# Mutating a minibinder against nitrogen regulatory protein P-II

The target is the bacterial nitrogen regulatory protein P-II.

Target sequence: MKLVIAVVQNDDADAVIDALLEHDFRATRLASTGGFLRRGNTTLLIGVEDAQVDTVLDLIREHAVTRTRQQGPTGEVQPAAATVFVLNLEDYQRL

Starting binder sequence: SNAEREFRRGKILAAIVLAELMMLMEQYGEGDDFEGVEVTEQDVRNLRKAIRFVRRHPNHFGLSPRALRRLIRLAERLIAYAENQ

Backbone model:
Amino acid sequence: MKLVIAVVQNDDADAVIDALLEHDFRATRLASTGGFLRRGNTTLLIGVEDAQVDTVLDLIREHAVTRTRQQGPTGEVQPAAATVFVLNLEDYQRL
Amino acid sequence: SNAEREFRRGKILAAIVLAELMMLMEQYGEGDDFEGVEVTEQDVRNLRKAIRFVRRHPNHFGLSPRALRRLIRLAERLIAYAENQ
């Protein structure tokens, strides 16, 4: 069992959630009070079996496509469309 | 058991915070320029809980010690930024 944690831009969140739902995955959206990157980003939690991780990552990559120009140290920077972290929920059982 | 649920809950919170810090680092770099970043008192509490968990359990996230150190430093700077507002 894995937990997929995806941080996407707000403009992509509904498309990603809809795509996941169409493939029978449920994403929990963290509300604006749950994430401190509320200016422009949405954090999604998707619990999946190990065999399903790659499918979820592909759906996120396919639908997280908004690119917003942002100011960096050297001028405008095109940030990543999504940041994804995959967490193993079962490793607490090792003795 | 109750201990396993508490550990899992702490791990999930830490992972969420790490993912959000990684996105912040991608968007703004590692500097102290946090323009446009809003940090609440609850965010500070969550950042502190995550830092404690990561320091106690650094091997549970699949990240190198260098990557974890960079993310913890970013979290500490963000706490300092929030406390000086």

Every structure and effect described here comes from a computer prediction of the interface, and nothing has been measured in a lab.

1. What does A19→V do in the binder's first helix? It is predicted to weaken binding relative to the parent, meaning the best design so far. Alanine rests against target I5, while valine also reaches target V7, T83 and F85. In exchange, binder M22 and M23 lose target T83, and binder L24 loses target L37. The branched side chain may prop the helix away from the target's strands, so its extra contacts come at its neighbours' expense.

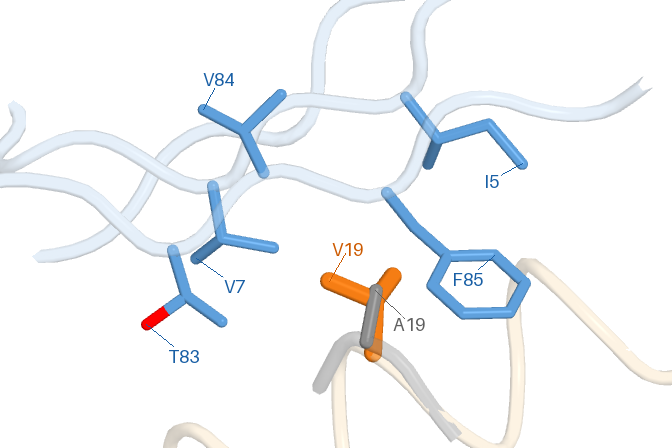
A19→V beside target I5, V7, T83 and F85, with the old side chain in gray, the new one in orange and target residues in blue. Here and below, any dashes link polar atoms that lie close in one sampled model; the text counts only contacts that most of the models share.

2. How does the binder respond to a pair of tryptophans, A15→W + D43→W? Predicted affinity is lower. In helix 1, W15 touches target F85 and L87 as alanine does, while in helix 2, position 43 trades target F36 for T33. The binder shifts, gaining some contacts with target I5 and F85 but pulling its own E4 and F7 off target Y92 and its K11 off target L87. Added bulk probably forces the move, though either mutation could be responsible.

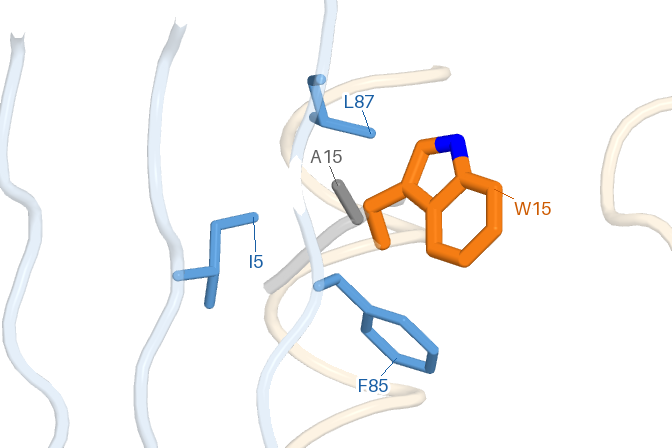
A15→W with target I5, F85 and L87.

3. Does K49→R + H60→Q make a difference? Predicted affinity is about the same, and the parent stays. Position 49, in helix 2, has no stable contact with either side chain. The loop mutation removes a hydrogen bond to target D91, and binder K11 also loses its polar links to target N88 and D91. New packing against target I5 and F85 may make up for these losses.

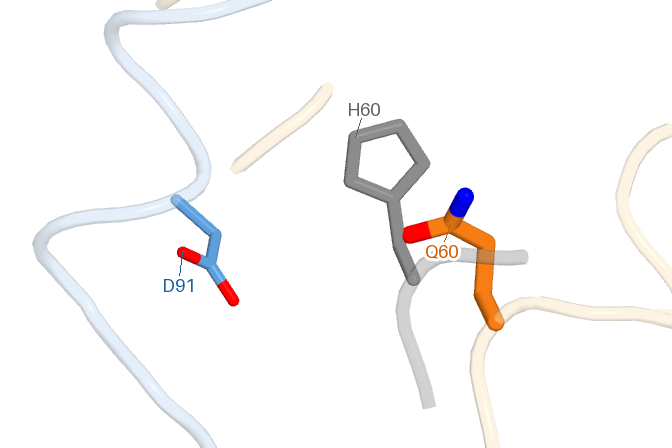
H60→Q next to target D91.

4. What happens with E20→W + G36→W? This candidate is predicted to weaken binding sharply. In helix 1, W20 still touches target F36 and hydrogen bonds to T43, but exchanges target L37 for V7. Binder loop position 36 gives up a backbone hydrogen bond to target R39 and lies against target G72 and P73 instead, while binder Q27 loses its bond to target N41. The large rings plausibly disturb this polar network, but their effects cannot be separated.

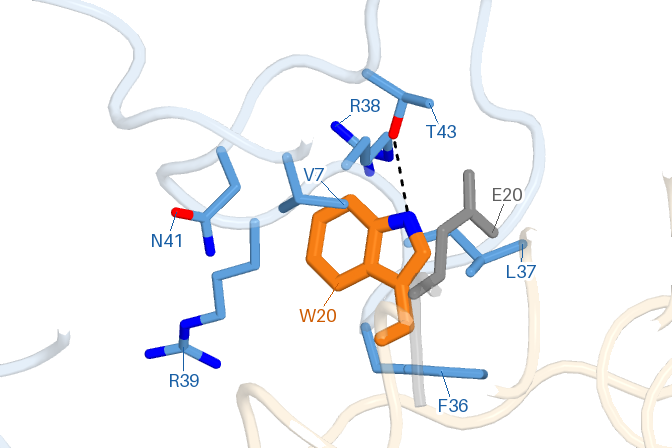
E20→W among target V7, F36, L37, N41 and T43.

5. What comes of trimming a helix 1 leucine with L24→A? Predicted binding is essentially unchanged, so the parent keeps its leucine. That side chain leans on target L37, whereas alanine makes no lasting contact with the target. This particular hydrophobic contact appears to be dispensable.

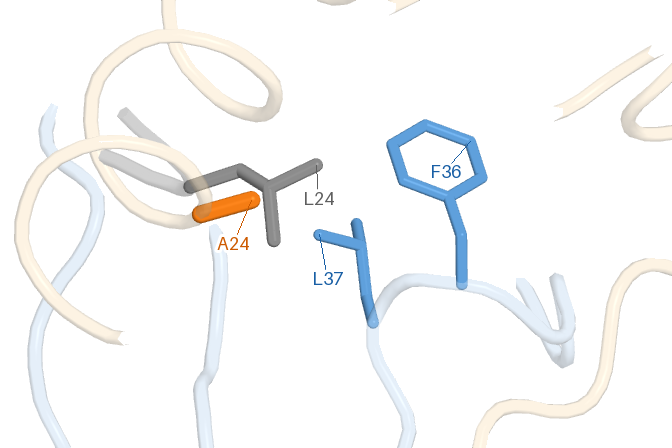
L24→A near target F36 and L37.

6. How does a charge reversal, E26→K, play out? It is predicted to strengthen binding, and this candidate becomes the parent. The glutamate, late in helix 1, only grazes target P79 and T83. Lysine lies against target A80 and hydrogen bonds to T83, and binder I16 picks up target I5. No salt bridge appears, so the benefit may come from lysine's long, flexible chain, which offers both a packing surface and a hydrogen bond donor.

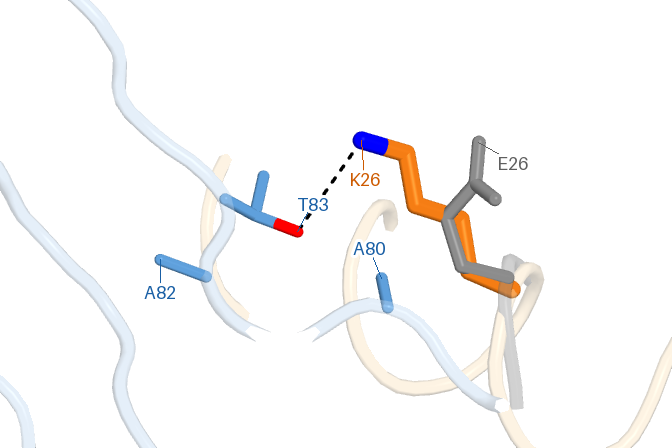
E26→K with target A80, A82 and T83.

7. Where does E20→F + Y28→E take the new parent? Predicted affinity is much lower. Phenylalanine keeps contact with target F36 and L37 but cannot hydrogen bond to target T43. E28 replaces tyrosine's packing and hydrogen bond at target R39 with a salt bridge. Binder D43 gains a bond to the target backbone, yet helix 1 loses contacts with target L89, L45 and N41. The missing T43 bond is a reasonable suspect, although the pair does not isolate it.

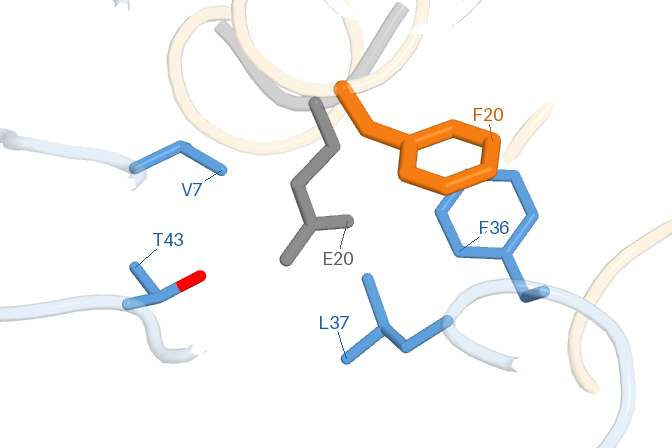
E20→F with target V7, F36, L37 and T43.

8. What if a helix 1 methionine becomes a small polar residue, M22→S? Predicted affinity is higher, and S22 joins K26 in the parent. Methionine presses against target T83, while serine only brushes T83 and F85. The contacts alone do not explain the gain. One possibility is that a smaller side chain lets the helix settle more comfortably against this strand.

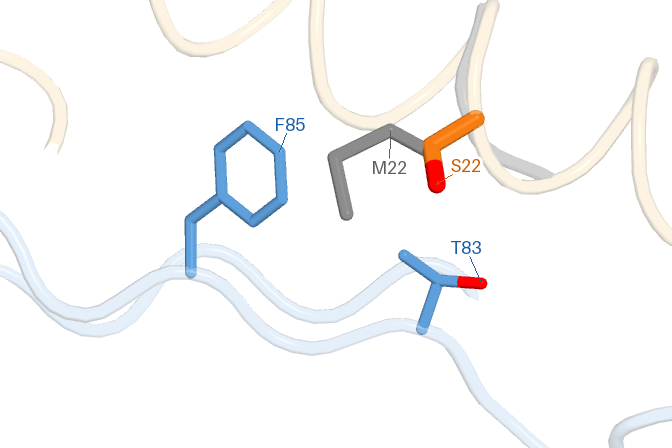
M22→S beside target T83 and F85.

9. How does an aromatic ring fare in helix 1, with L18→Y? The mutation is predicted to weaken binding greatly. Both side chains sit against target F85, so the contacts offer no clear cause. Tyrosine's rigid ring or its hydroxyl may be hard to accommodate where leucine fits. An aromatic residue on the target does not necessarily call for an aromatic partner.

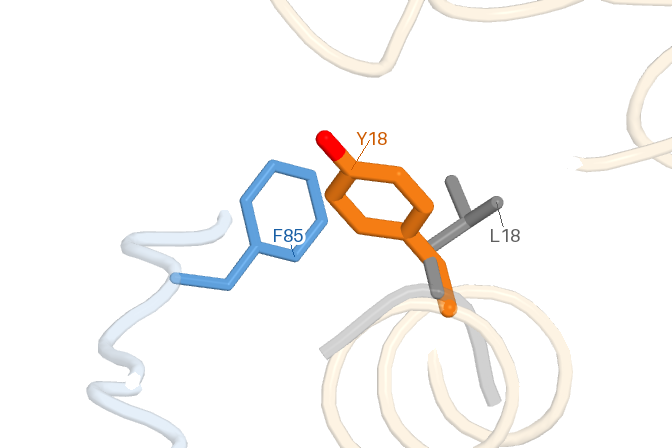
L18→Y against target F85.

10. What is the effect of putting an amide into the interface with M23→Q? Predicted affinity holds roughly level, and the parent retains M23. This helix 1 methionine lies among target V7, N41, A80, A82 and T83. Glutamine preserves much of that packing and adds hydrogen bonds to target N41 and T83 and to the backbone of A81 and T83. Those bonds may just repay the cost of taking a polar group out of water.

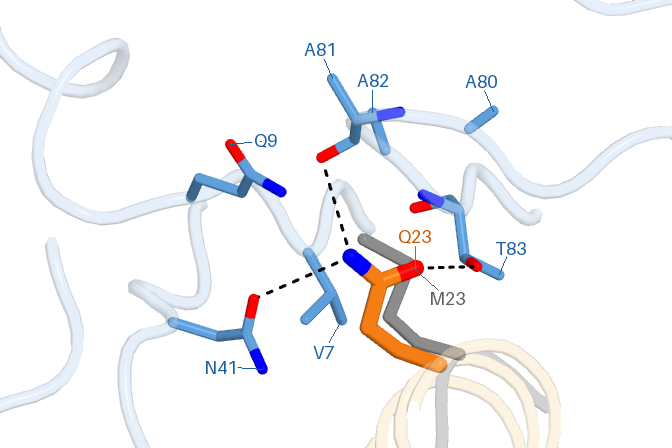
M23→Q among target V7, N41, A81, A82 and T83.

11. Do the mutations A3→V + H57→S matter? They leave predicted binding about where it is, and neither is carried forward. At the start of helix 1, alanine and valine both merely skim target Y92. Binder loop position 57 has no consistent contact as histidine or serine. Both sites seem too peripheral for these swaps to register.

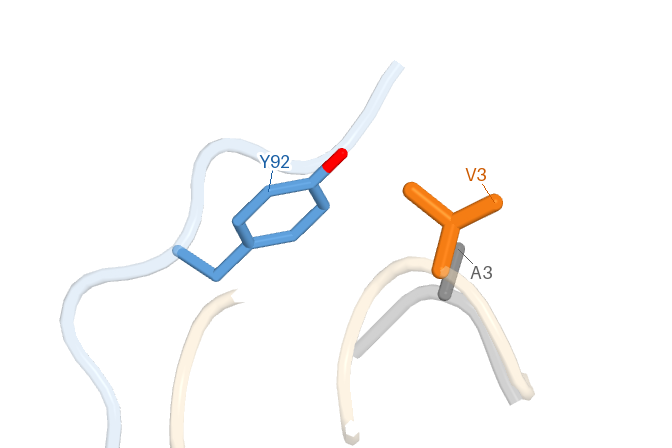
A3→V near target Y92.

12. What follows from K11→N in helix 1? Predicted affinity drops. Lysine lays its carbon chain on target L87, hydrogen bonds to the backbone of target N88 and forms a salt bridge with target D91. The shorter, neutral asparagine hardly reaches L87, and binder L63 also loses target F85. Since candidate 3 sheds the same polar links with little effect, the lost packing may be an important part of the cost.

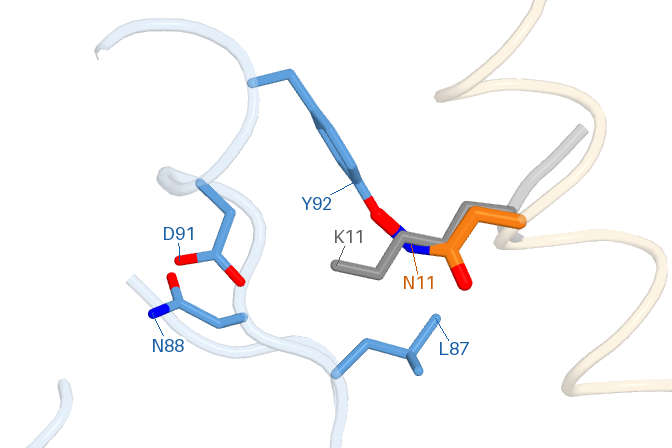
K11→N with target L87, N88, D91 and Y92.

13. How does E20→D + D43→W compare with the parent? The pair is predicted to weaken binding. D20 keeps target L37 and the hydrogen bond to T43, and adds target F36, but lacks the salt bridge that E20 makes with target R38 in this parent. W43 spreads across target G35, F36 and L37. The shorter acid, the bulky ring or both could be at fault.

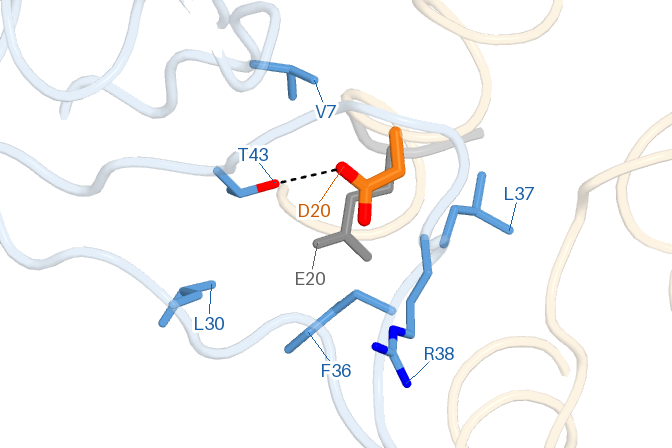
E20→D among target F36, L37, R38 and T43.

14. What about exchanging one hydrophobic residue for another, M23→I? Predicted affinity is far lower. Isoleucine holds on to target V7 and T83 but misses N41, A80 and A82. Binder Q27 loses its hydrogen bond to target N41, although binder R8 gains contact with target L89. Given that glutamine is tolerated here, the site seems to need reach and a side chain unbranched near the backbone more than it needs hydrophobicity.

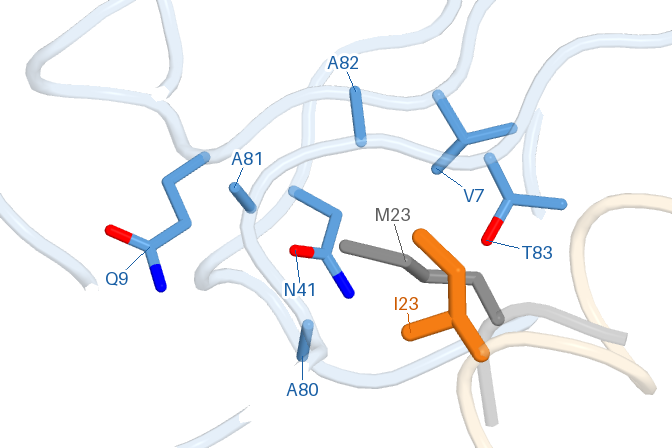
M23→I among target V7, N41, A80, A82 and T83.

15. What does K11→L + I16→T do to the design? Together these helix 1 mutations are predicted to weaken binding. Leucine touches target L87 and Y92 but cannot make lysine's polar links. Threonine only glances off target I5, L30 and L45, the hydrophobic patch that isoleucine covers. Binder E4, I12 and F61 lose contacts too, suggesting a broader loosening that cannot be assigned to either mutation alone.

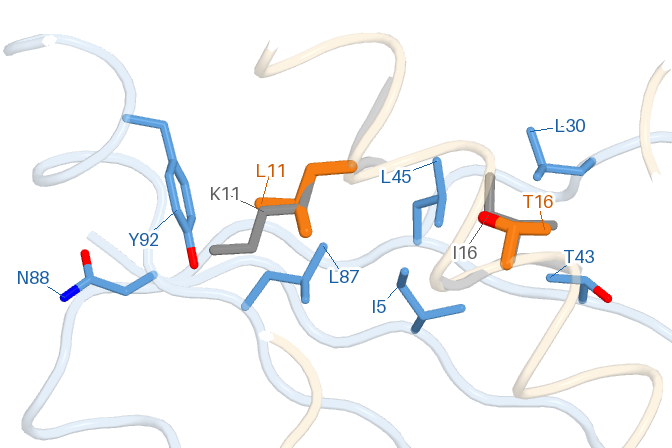
K11→L + I16→T with target I5, L30, L45, L87, N88 and Y92.

16. How does helix 1 take L21→P? It is predicted to weaken binding severely. Leucine rests on target F36, but the proline candidate cannot be placed on the target with any confidence, so its contacts are unknown. Proline lacks the backbone NH needed for a helical hydrogen bond, and it probably distorts the helix that carries most of the interface.

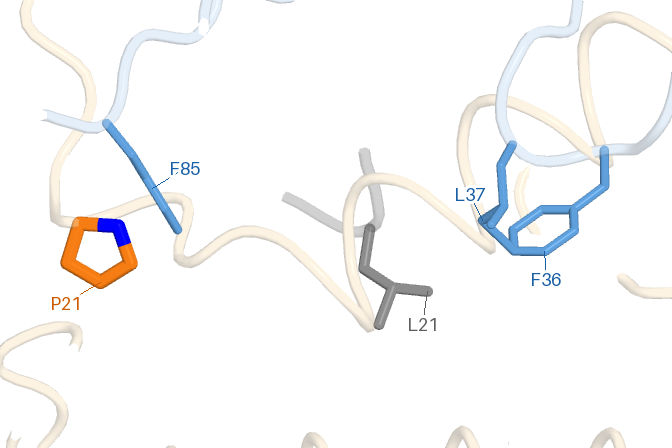
L21→P laid onto the parent's pose, with target F36, L37 and F85.

17. What results from Y28→E + V37→Y? There is no appreciable change in predicted affinity, and the parent stands. Position 28 in helix 1 lets go of target R39, while binder loop position 37 moves from target F36 to R39, so one tyrosine may stand in for the other. Tolerance of Y28→E here hints that E20→F is the greater problem in candidate 7, though the backgrounds differ.

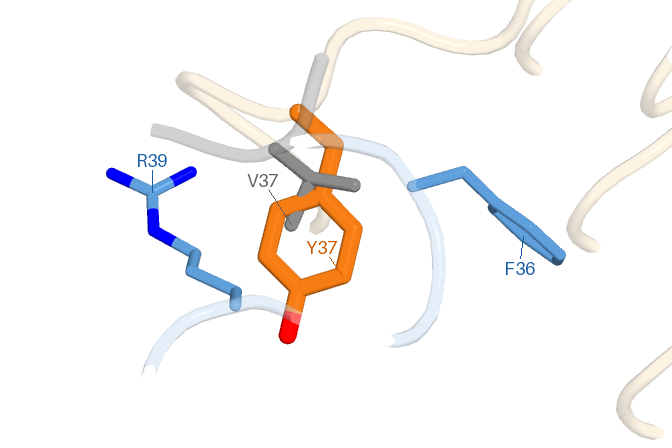
V37→Y with target F36 and R39.

18. How does shrinking one helix 1 residue and enlarging another, A15→G + L24→Y, turn out? Predicted affinity is higher, and both mutations enter the parent. Alanine sits against target L87, whereas glycine only grazes target I5, F85 and L87. L24 touches target F36 in the previous parent, but tyrosine finds no steady partner. These contacts do not account for the improvement, and neither mutation can be credited alone.

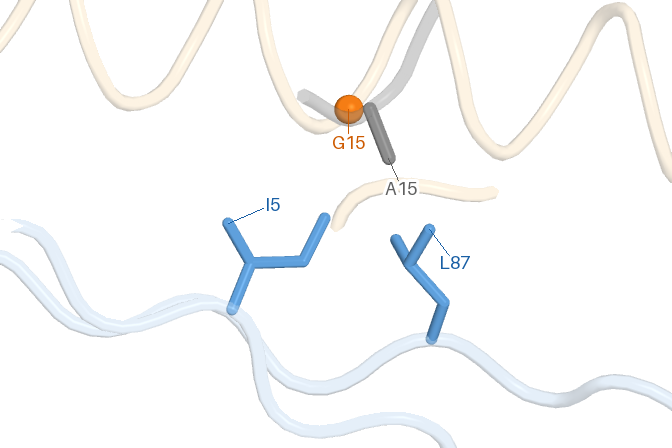
A15→G beside target I5 and L87.

The best design overall is candidate 18, which carries A15→G + M22→S + L24→Y + E26→K. Its predicted affinity is far higher than that of the starting binder, and its interface is modelled with confidence.

Final binder sequence: SNAEREFRRGKILAGIVLAELSMYMKQYGEGDDFEGVEVTEQDVRNLRKAIRFVRRHPNHFGLSPRALRRLIRLAERLIAYAENQ

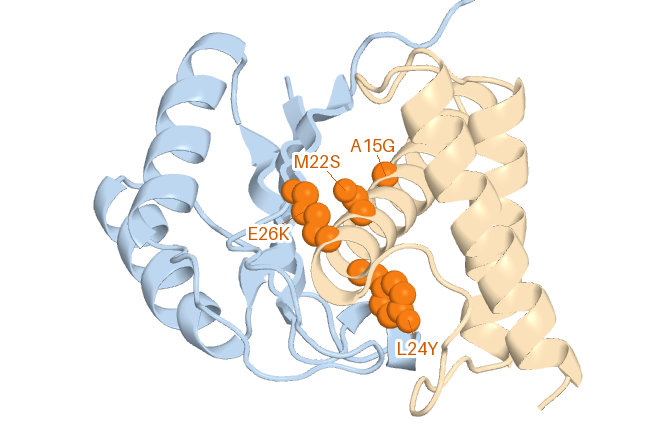
The whole final complex, with the target in pale blue, the binder in pale orange and the side chains that differ from the start as orange spheres.

So what does P-II want from a binder? The predictions favor an unbroken helix laid along the target's hydrophobic strands, with modestly sized nonpolar side chains. Binder I12 meets target L3 and L89, binder I16 covers target I5, L30 and L45, and binder L18 and A19 meet target F85. Binder V37, V39, D43 and L47 gather around target F36.

Longer side chains are favored where they can reach particular partners. Lysine at binder position 11 spans target L87, N88 and D91, glutamate at 20 bonds to target T43, and lysine at 26 bonds to target T83. Methionine or glutamine at binder position 23 extends toward target V7, N41 and A82. A small serine is preferred to methionine at 22, and glycine at 15 is favored in combination with tyrosine at 24.

The predictions argue against proline at binder position 21, tyrosine at 18, asparagine at 11, and branching close to the backbone at 19 or 23. Aromatic rings at 20 and tryptophan at 15 or 43 also look unfavorable, though that evidence comes only from paired mutations. On this surface, predicted affinity seems to depend more on how a side chain fits than on how much of the target it touches.